# Tuning a minibinder against a Marinomonas RNA-binding protein

The starting design is a 76-residue minibinder that sits against an RNA-binding protein from Marinomonas sp. TW1, possibly a single domain of it. Its first helix lies along a helical patch of the target, its fifth strand pairs with a target strand, and its fourth strand and nearby loops meet an acidic loop. All structures and binding effects here are computed, not measured.

Target sequence: MSSLCQSYLASYLKRLPKAQAEQYSSFSADYFCADEVNANLCAELILRGEKRASCSMAHWYHHDEEAYPQVGHLQVVTNWQGQPVCIIETTQVSECRFNEVTAEFAVAEGEGDKSLGWWREAHWDFFSKECEELDISPAEDMMLVLEHFKRVYPL

Starting binder: GFNPALFATLASLARALVRENYGPEDDKDFDKKFKVFDINFEGNQYTFKASYKDKTFFFKAIEYPKGGFTLFMKKL

Each step changes the binder and is compared with the baseline, meaning the best design up to that point.

## The helix face and the pairing strand

The first step is L17R, at a helix leucine that rests against target F27. Model output for L17R: impaired binding to the target. The variant has no reliable placement, so its contacts are unknown. Probably a charged side chain is a poor substitute for leucine beside an aromatic ring.

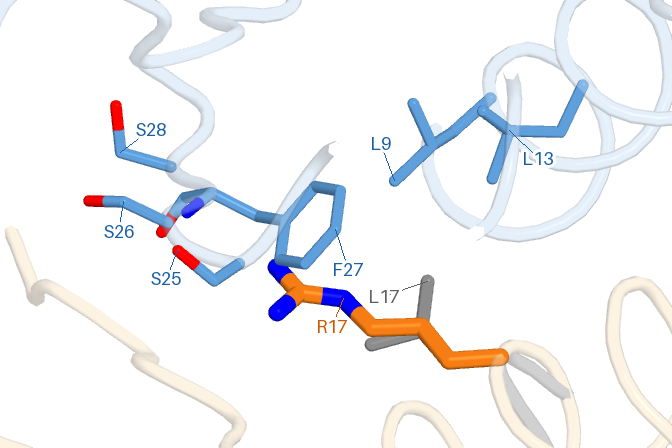
L17R overlaid on the earlier pose near target L9, L13 and F27, with the old side chain gray, the new one orange and target residues blue. In every panel, a dashed line is a polar contact in that particular model; the text counts only contacts that most of the models share.

Next come E20R and M73L together. Binder E20 lies against target A10 and K14 and makes a backbone hydrogen bond to K18, while binder M73 pairs with the backbone of target S25 and touches S25 and F27. If we introduce both, what we see is looser predicted binding. No dependable pose emerges, and the charge reversal can't be separated from the strand change.

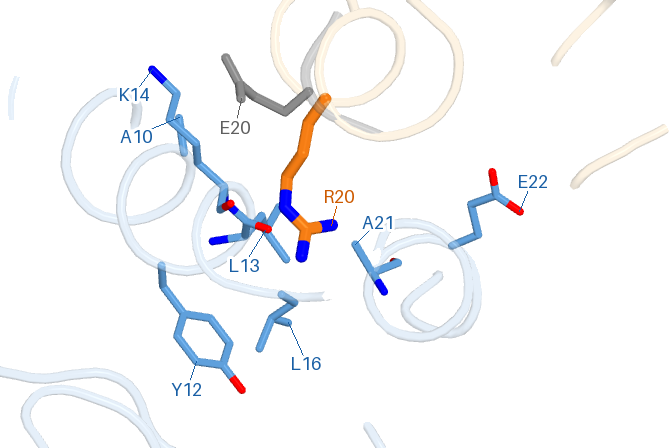
E20R overlaid on the earlier pose, near target A10, L13 and K14.

P65R and L71I change a loop proline touching target E65 and a strand leucine whose backbone pairs with target F27. This variant is predicted to be a far stronger binder than the baseline, and both changes carry forward. Binder R65 now reaches target W60, and I71 keeps the pairing while also nestling against F27. Contacts from binder T9 to target M1 and from M73 to target S25 drop out, apart from the latter's backbone pairing. Arginine may suit the acidic surroundings, and β-branched isoleucine favors strands, but neither can be credited alone.

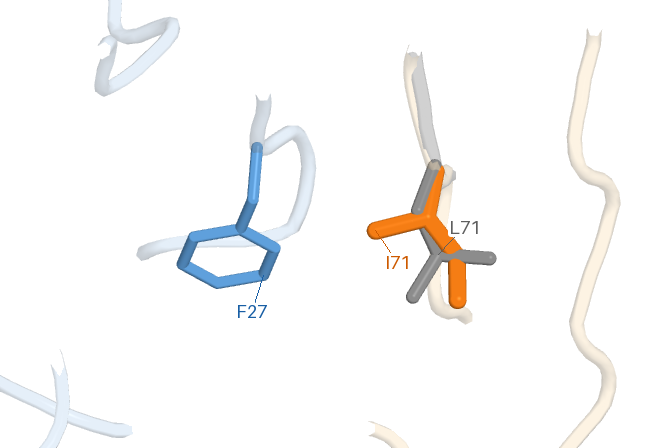
L71I beside target F27.

## Along the helix

Y22N replaces a tyrosine at the end of the helix that leans on target E22. What it produces in the model is weaker binding. Binder N22 finds no lasting partner, and N21 stops resting against target A21, although E20 picks up target L13. The ring probably helps seat this end of the helix.

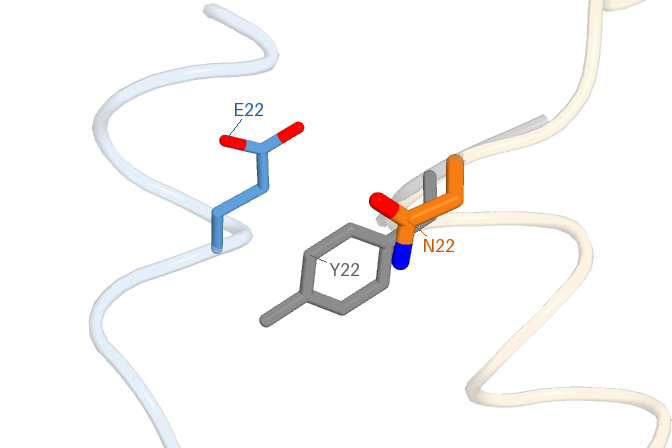
Y22N beside target E22.

L13A trims a binder leucine that touches target M1 and Q6. With L13A in place, the target is predicted to be engaged worse than by the baseline. Alanine reaches only Q6, and binder I71 loses its side contact with target F27. A new hydrogen bond from binder K66 to the target Y31 backbone apparently can't make up for the missing nonpolar surface.

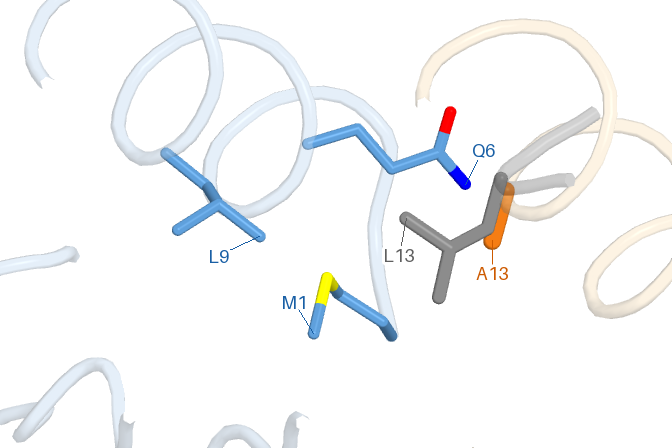
L13A with target M1, Q6 and L9.

N21D alters an asparagine that sits against target A21 and hydrogen-bonds to its backbone. Note on N21D: it greatly weakens predicted affinity, leaving no credible bound arrangement. Aspartate has nearly the same shape, but it can't donate that hydrogen bond and it brings negative charge near target E22. Either could contribute.

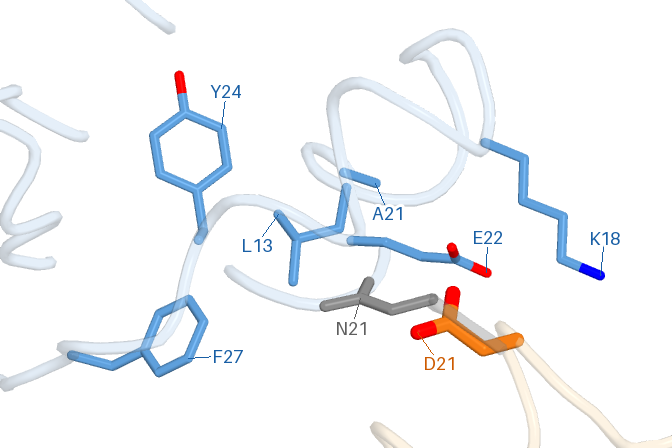
N21D among target K18, A21, E22 and Y24.

## The pairing strand and its neighbors

M73I changes the methionine whose backbone pairs with target S25. The model's output is improved binding, so M73I joins the baseline. Binder I73 keeps the pairing and adds a close contact with S25, while K66 loses its salt bridge to target D30. Isoleucine's preference for strands is a plausible reason. Leucine lacks that β-branch, though it was only tried here alongside E20R.

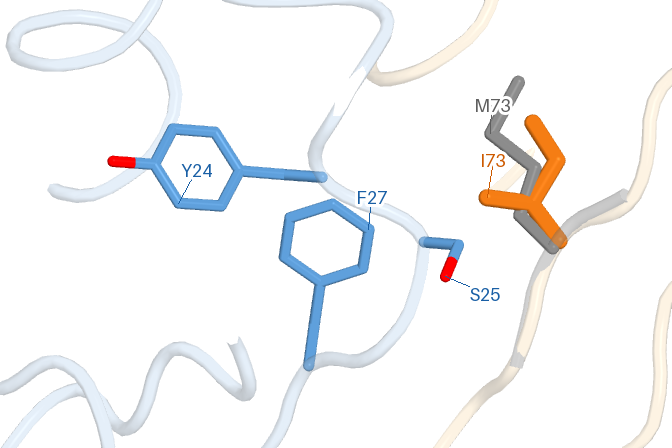
M73I with target Y24, S25 and F27.

T70F and I71Y put rings at adjacent strand positions, where the threonine touches target A67 and the isoleucine both pairs with and lies against target F27. If we introduce them, we can expect much looser binding. The model can't place this variant with confidence. The rings may crowd the strand pairing, but either one could be responsible.

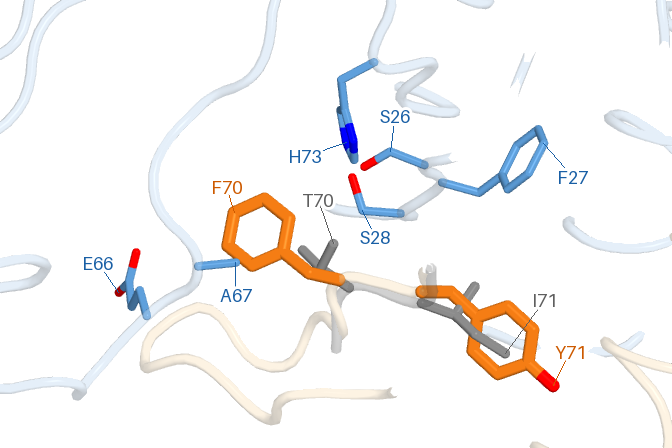
T70F and I71Y overlaid on the earlier pose, near target F27, A67 and H73.

I71S changes that same F27-facing isoleucine alone. The I71S variant is computed to be a far weaker binder than the baseline, with no well-defined pose. Serine has the same backbone groups available for pairing, so the side chain seems to matter, probably through both hydrophobic contact and support for the strand.

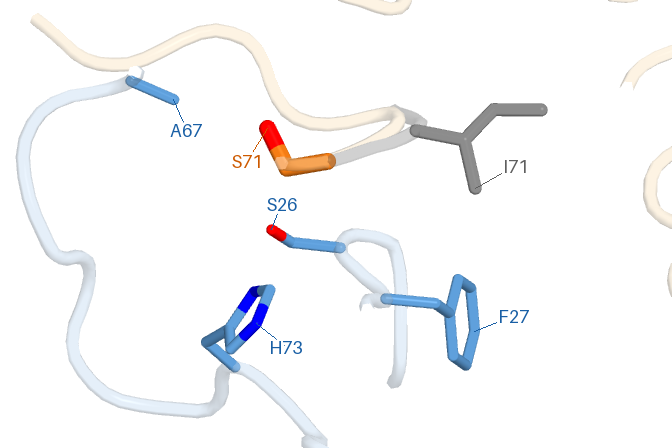
I71S overlaid on the earlier pose, near target S26 and F27.

E20K comes with F69L. The glutamate contacts target A10, K14 and K18, and the phenylalanine covers target M1. What the pair produces is much weaker predicted binding, without a trustworthy placement. Lysine near target K14 and K18 could be repelled, which would also fit the E20R variant, but losing the ring may matter just as much.

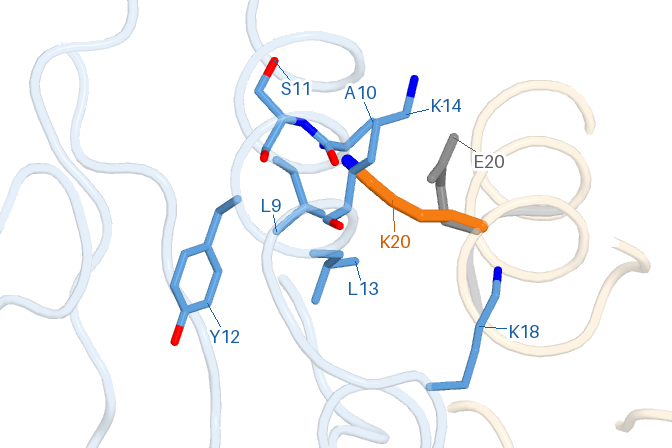
E20K overlaid on the earlier pose, near target A10, K14 and K18.

The next step combines I62F, at a fourth-strand residue touching target E66 and A67, with I71L, which restores the original leucine opposite target F27. With both in place, the modelled engagement is worse than the baseline's. Binder F62 touches only A67, and L71 retains only its backbone pairing. Binder K66 regains target D30 and I73 reaches target F27, seemingly without compensating. This fits a preference for isoleucine at 71, though it doesn't isolate one.

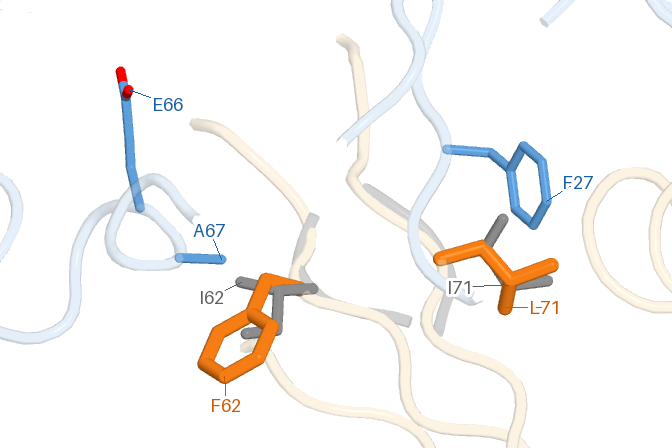
I71L and I62F with target F27, E66 and A67.

T70S and F72L shrink two side chains on one face of the strand. Both touch target A67, and the phenylalanine also spans target S26 and Q70. Note on this pair: computed affinity falls sharply. Binder S70 only grazes target F27, S28 and A67, while L72 sits against target S25 and S26. The binder's loop gains contacts, R65 with target W60 and K66 with target D30 and Y31. The thinner coverage of A67 is a likely cost, but it can't be assigned to one change.

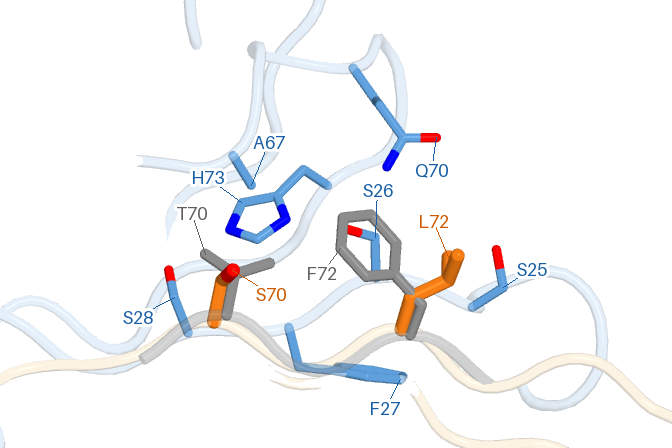
F72L and T70S with target S25, S26, A67 and Q70.

T70I alone swaps the threonine against target A67 for a larger, nonpolar, β-branched residue. Model output for T70I: severely impaired binding. Binder I70 keeps A67 and adds target H73, R65 touches target W60, and Y22 hydrogen-bonds to the target E22 backbone. Binder N44, however, loses its hydrogen bond to the target D64 backbone. These contacts don't explain so large a drop; threonine's size or hydroxyl may be important.

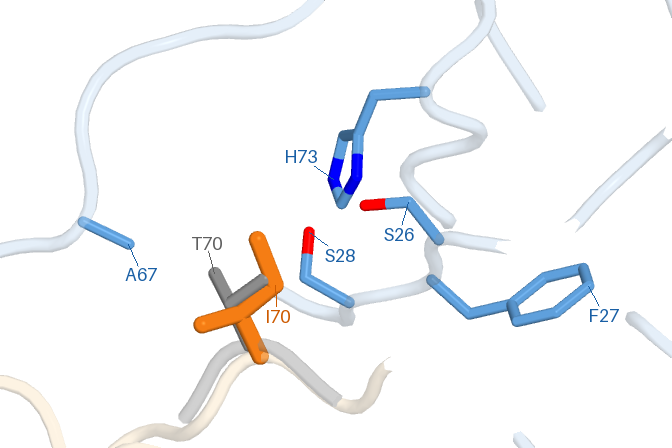
T70I with target S28, A67 and H73.

## The helix opposite target L9 to K14

E20I replaces the glutamate that lies along target A10 and K14 and makes a backbone hydrogen bond to K18. If we introduce it, we see tighter predicted binding, and it becomes part of the baseline. Binder I20 touches target A10, L13 and K14, while the K18 bond and the one from binder N21 to target A21 disappear. This patch seems to reward nonpolar contact, with the lysine offering its hydrocarbon stem. Since the A21 bond is dispensable here, charge looks the likelier problem with N21D.

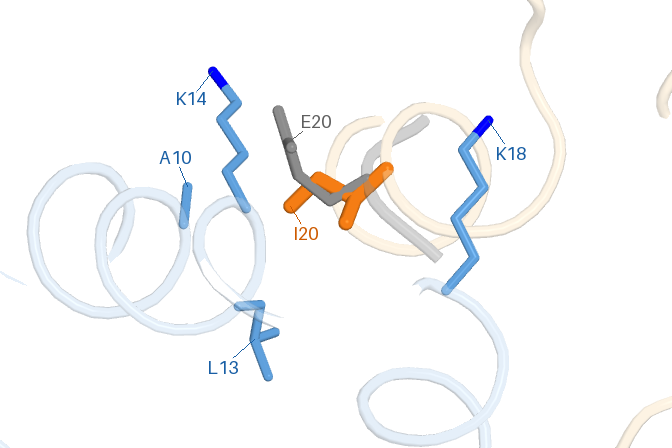
E20I with target A10, L13, K14 and K18.

A16M lengthens a helix alanine that has no consistent contact with the target. The A16M variant is a stronger predicted binder than the baseline and is carried forward. Binder M16 reaches target L9 and A10, and across the interface F72 shifts from target S25 to S26, Q70 and A67. Flexible methionine probably fills space that alanine left open, extending the nonpolar patch one helical turn from I20.

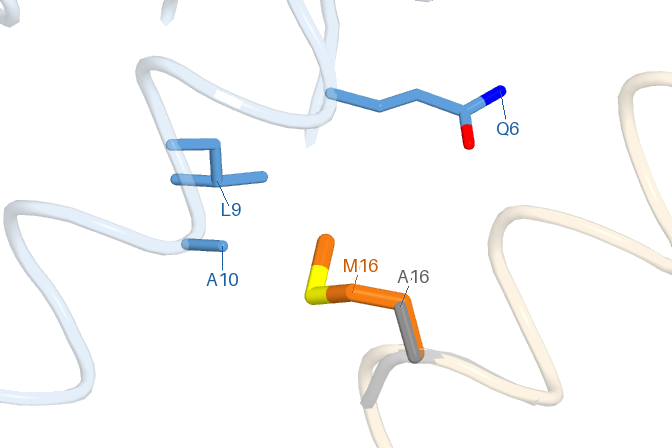
A16M with target Q6, L9 and A10.

## The sheet and the acidic loop

E42D shortens a second-strand glutamate with no regular partner on the target. What it produces is essentially unaltered predicted binding, so the baseline stays. Aspartate makes no persistent contact either, and binder F72 slips off target Q70. That seems reasonable for a charge-preserving swap away from the interface.

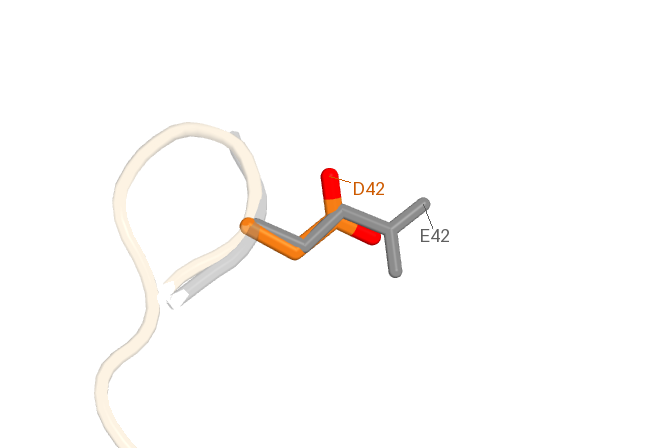
E42D, with no target residue close enough to be drawn.

Y64F removes the hydroxyl from a tyrosine resting on target E66. With Y64F in place, the target is expected to be engaged about as well as by the baseline, and the tyrosine is retained. Binder F64 still meets E66 and also touches target D30, suggesting that the ring does the work here.

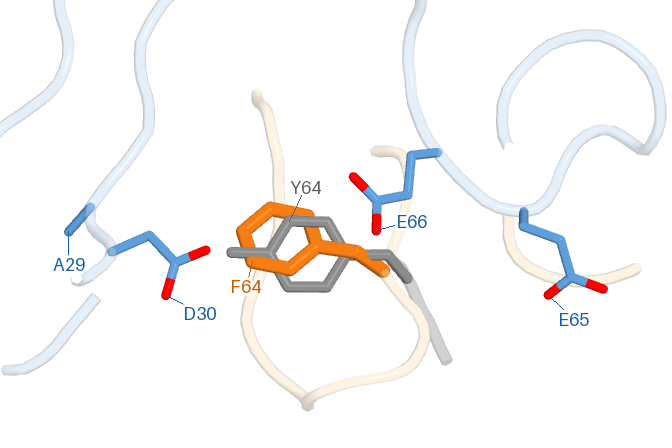
Y64F with target A29, D30, E65 and E66.

## The interface as a whole

The best design carries A16M, E20I, P65R, L71I and M73I. It is predicted to bind far better than the start, with a confidently modelled interface.

Final binder: GFNPALFATLASLARMLVRINYGPEDDKDFDKKFKVFDINFEGNQYTFKASYKDKTFFFKAIEYRKGGFTIFIKKL

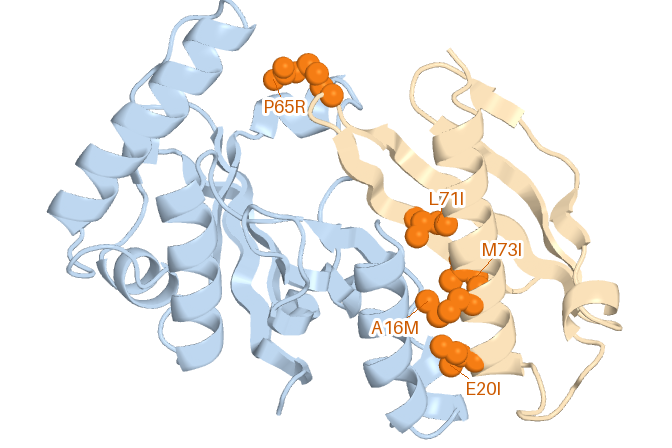
The final complex, with the target pale blue, the binder pale orange and side chains that differ from the start as orange spheres.

On the helix, the predictions favor a continuous nonpolar face: binder L13 against target M1 and Q6, M16 against target L9 and A10, L17 against target F27, and I20 against target A10, L13 and K14. At the helix end, they favor neutral N21 and aromatic Y22 over target A21 and E22.

On the strand, they favor backbone pairing with target F27 and S25, supported by isoleucines at binder positions 71 and 73. Threonine is preferred at 70. Binder I62, F69 and F72 are worth keeping, though each was changed only in combination. The same caveat applies to binder R65, which in the final model touches target W60 and joins K66 in salt bridges to target E133. Position 64 accepts tyrosine or phenylalanine, and 42 accepts either acid.

The predictions argue against arginine at binder position 17, aspartate at 21, smaller side chains at 13 and 22, isoleucine at 70 and serine at 71. More tentatively, because the evidence comes from paired changes, they also disfavor positive charge at 20 and aromatic rings at 70 and 71.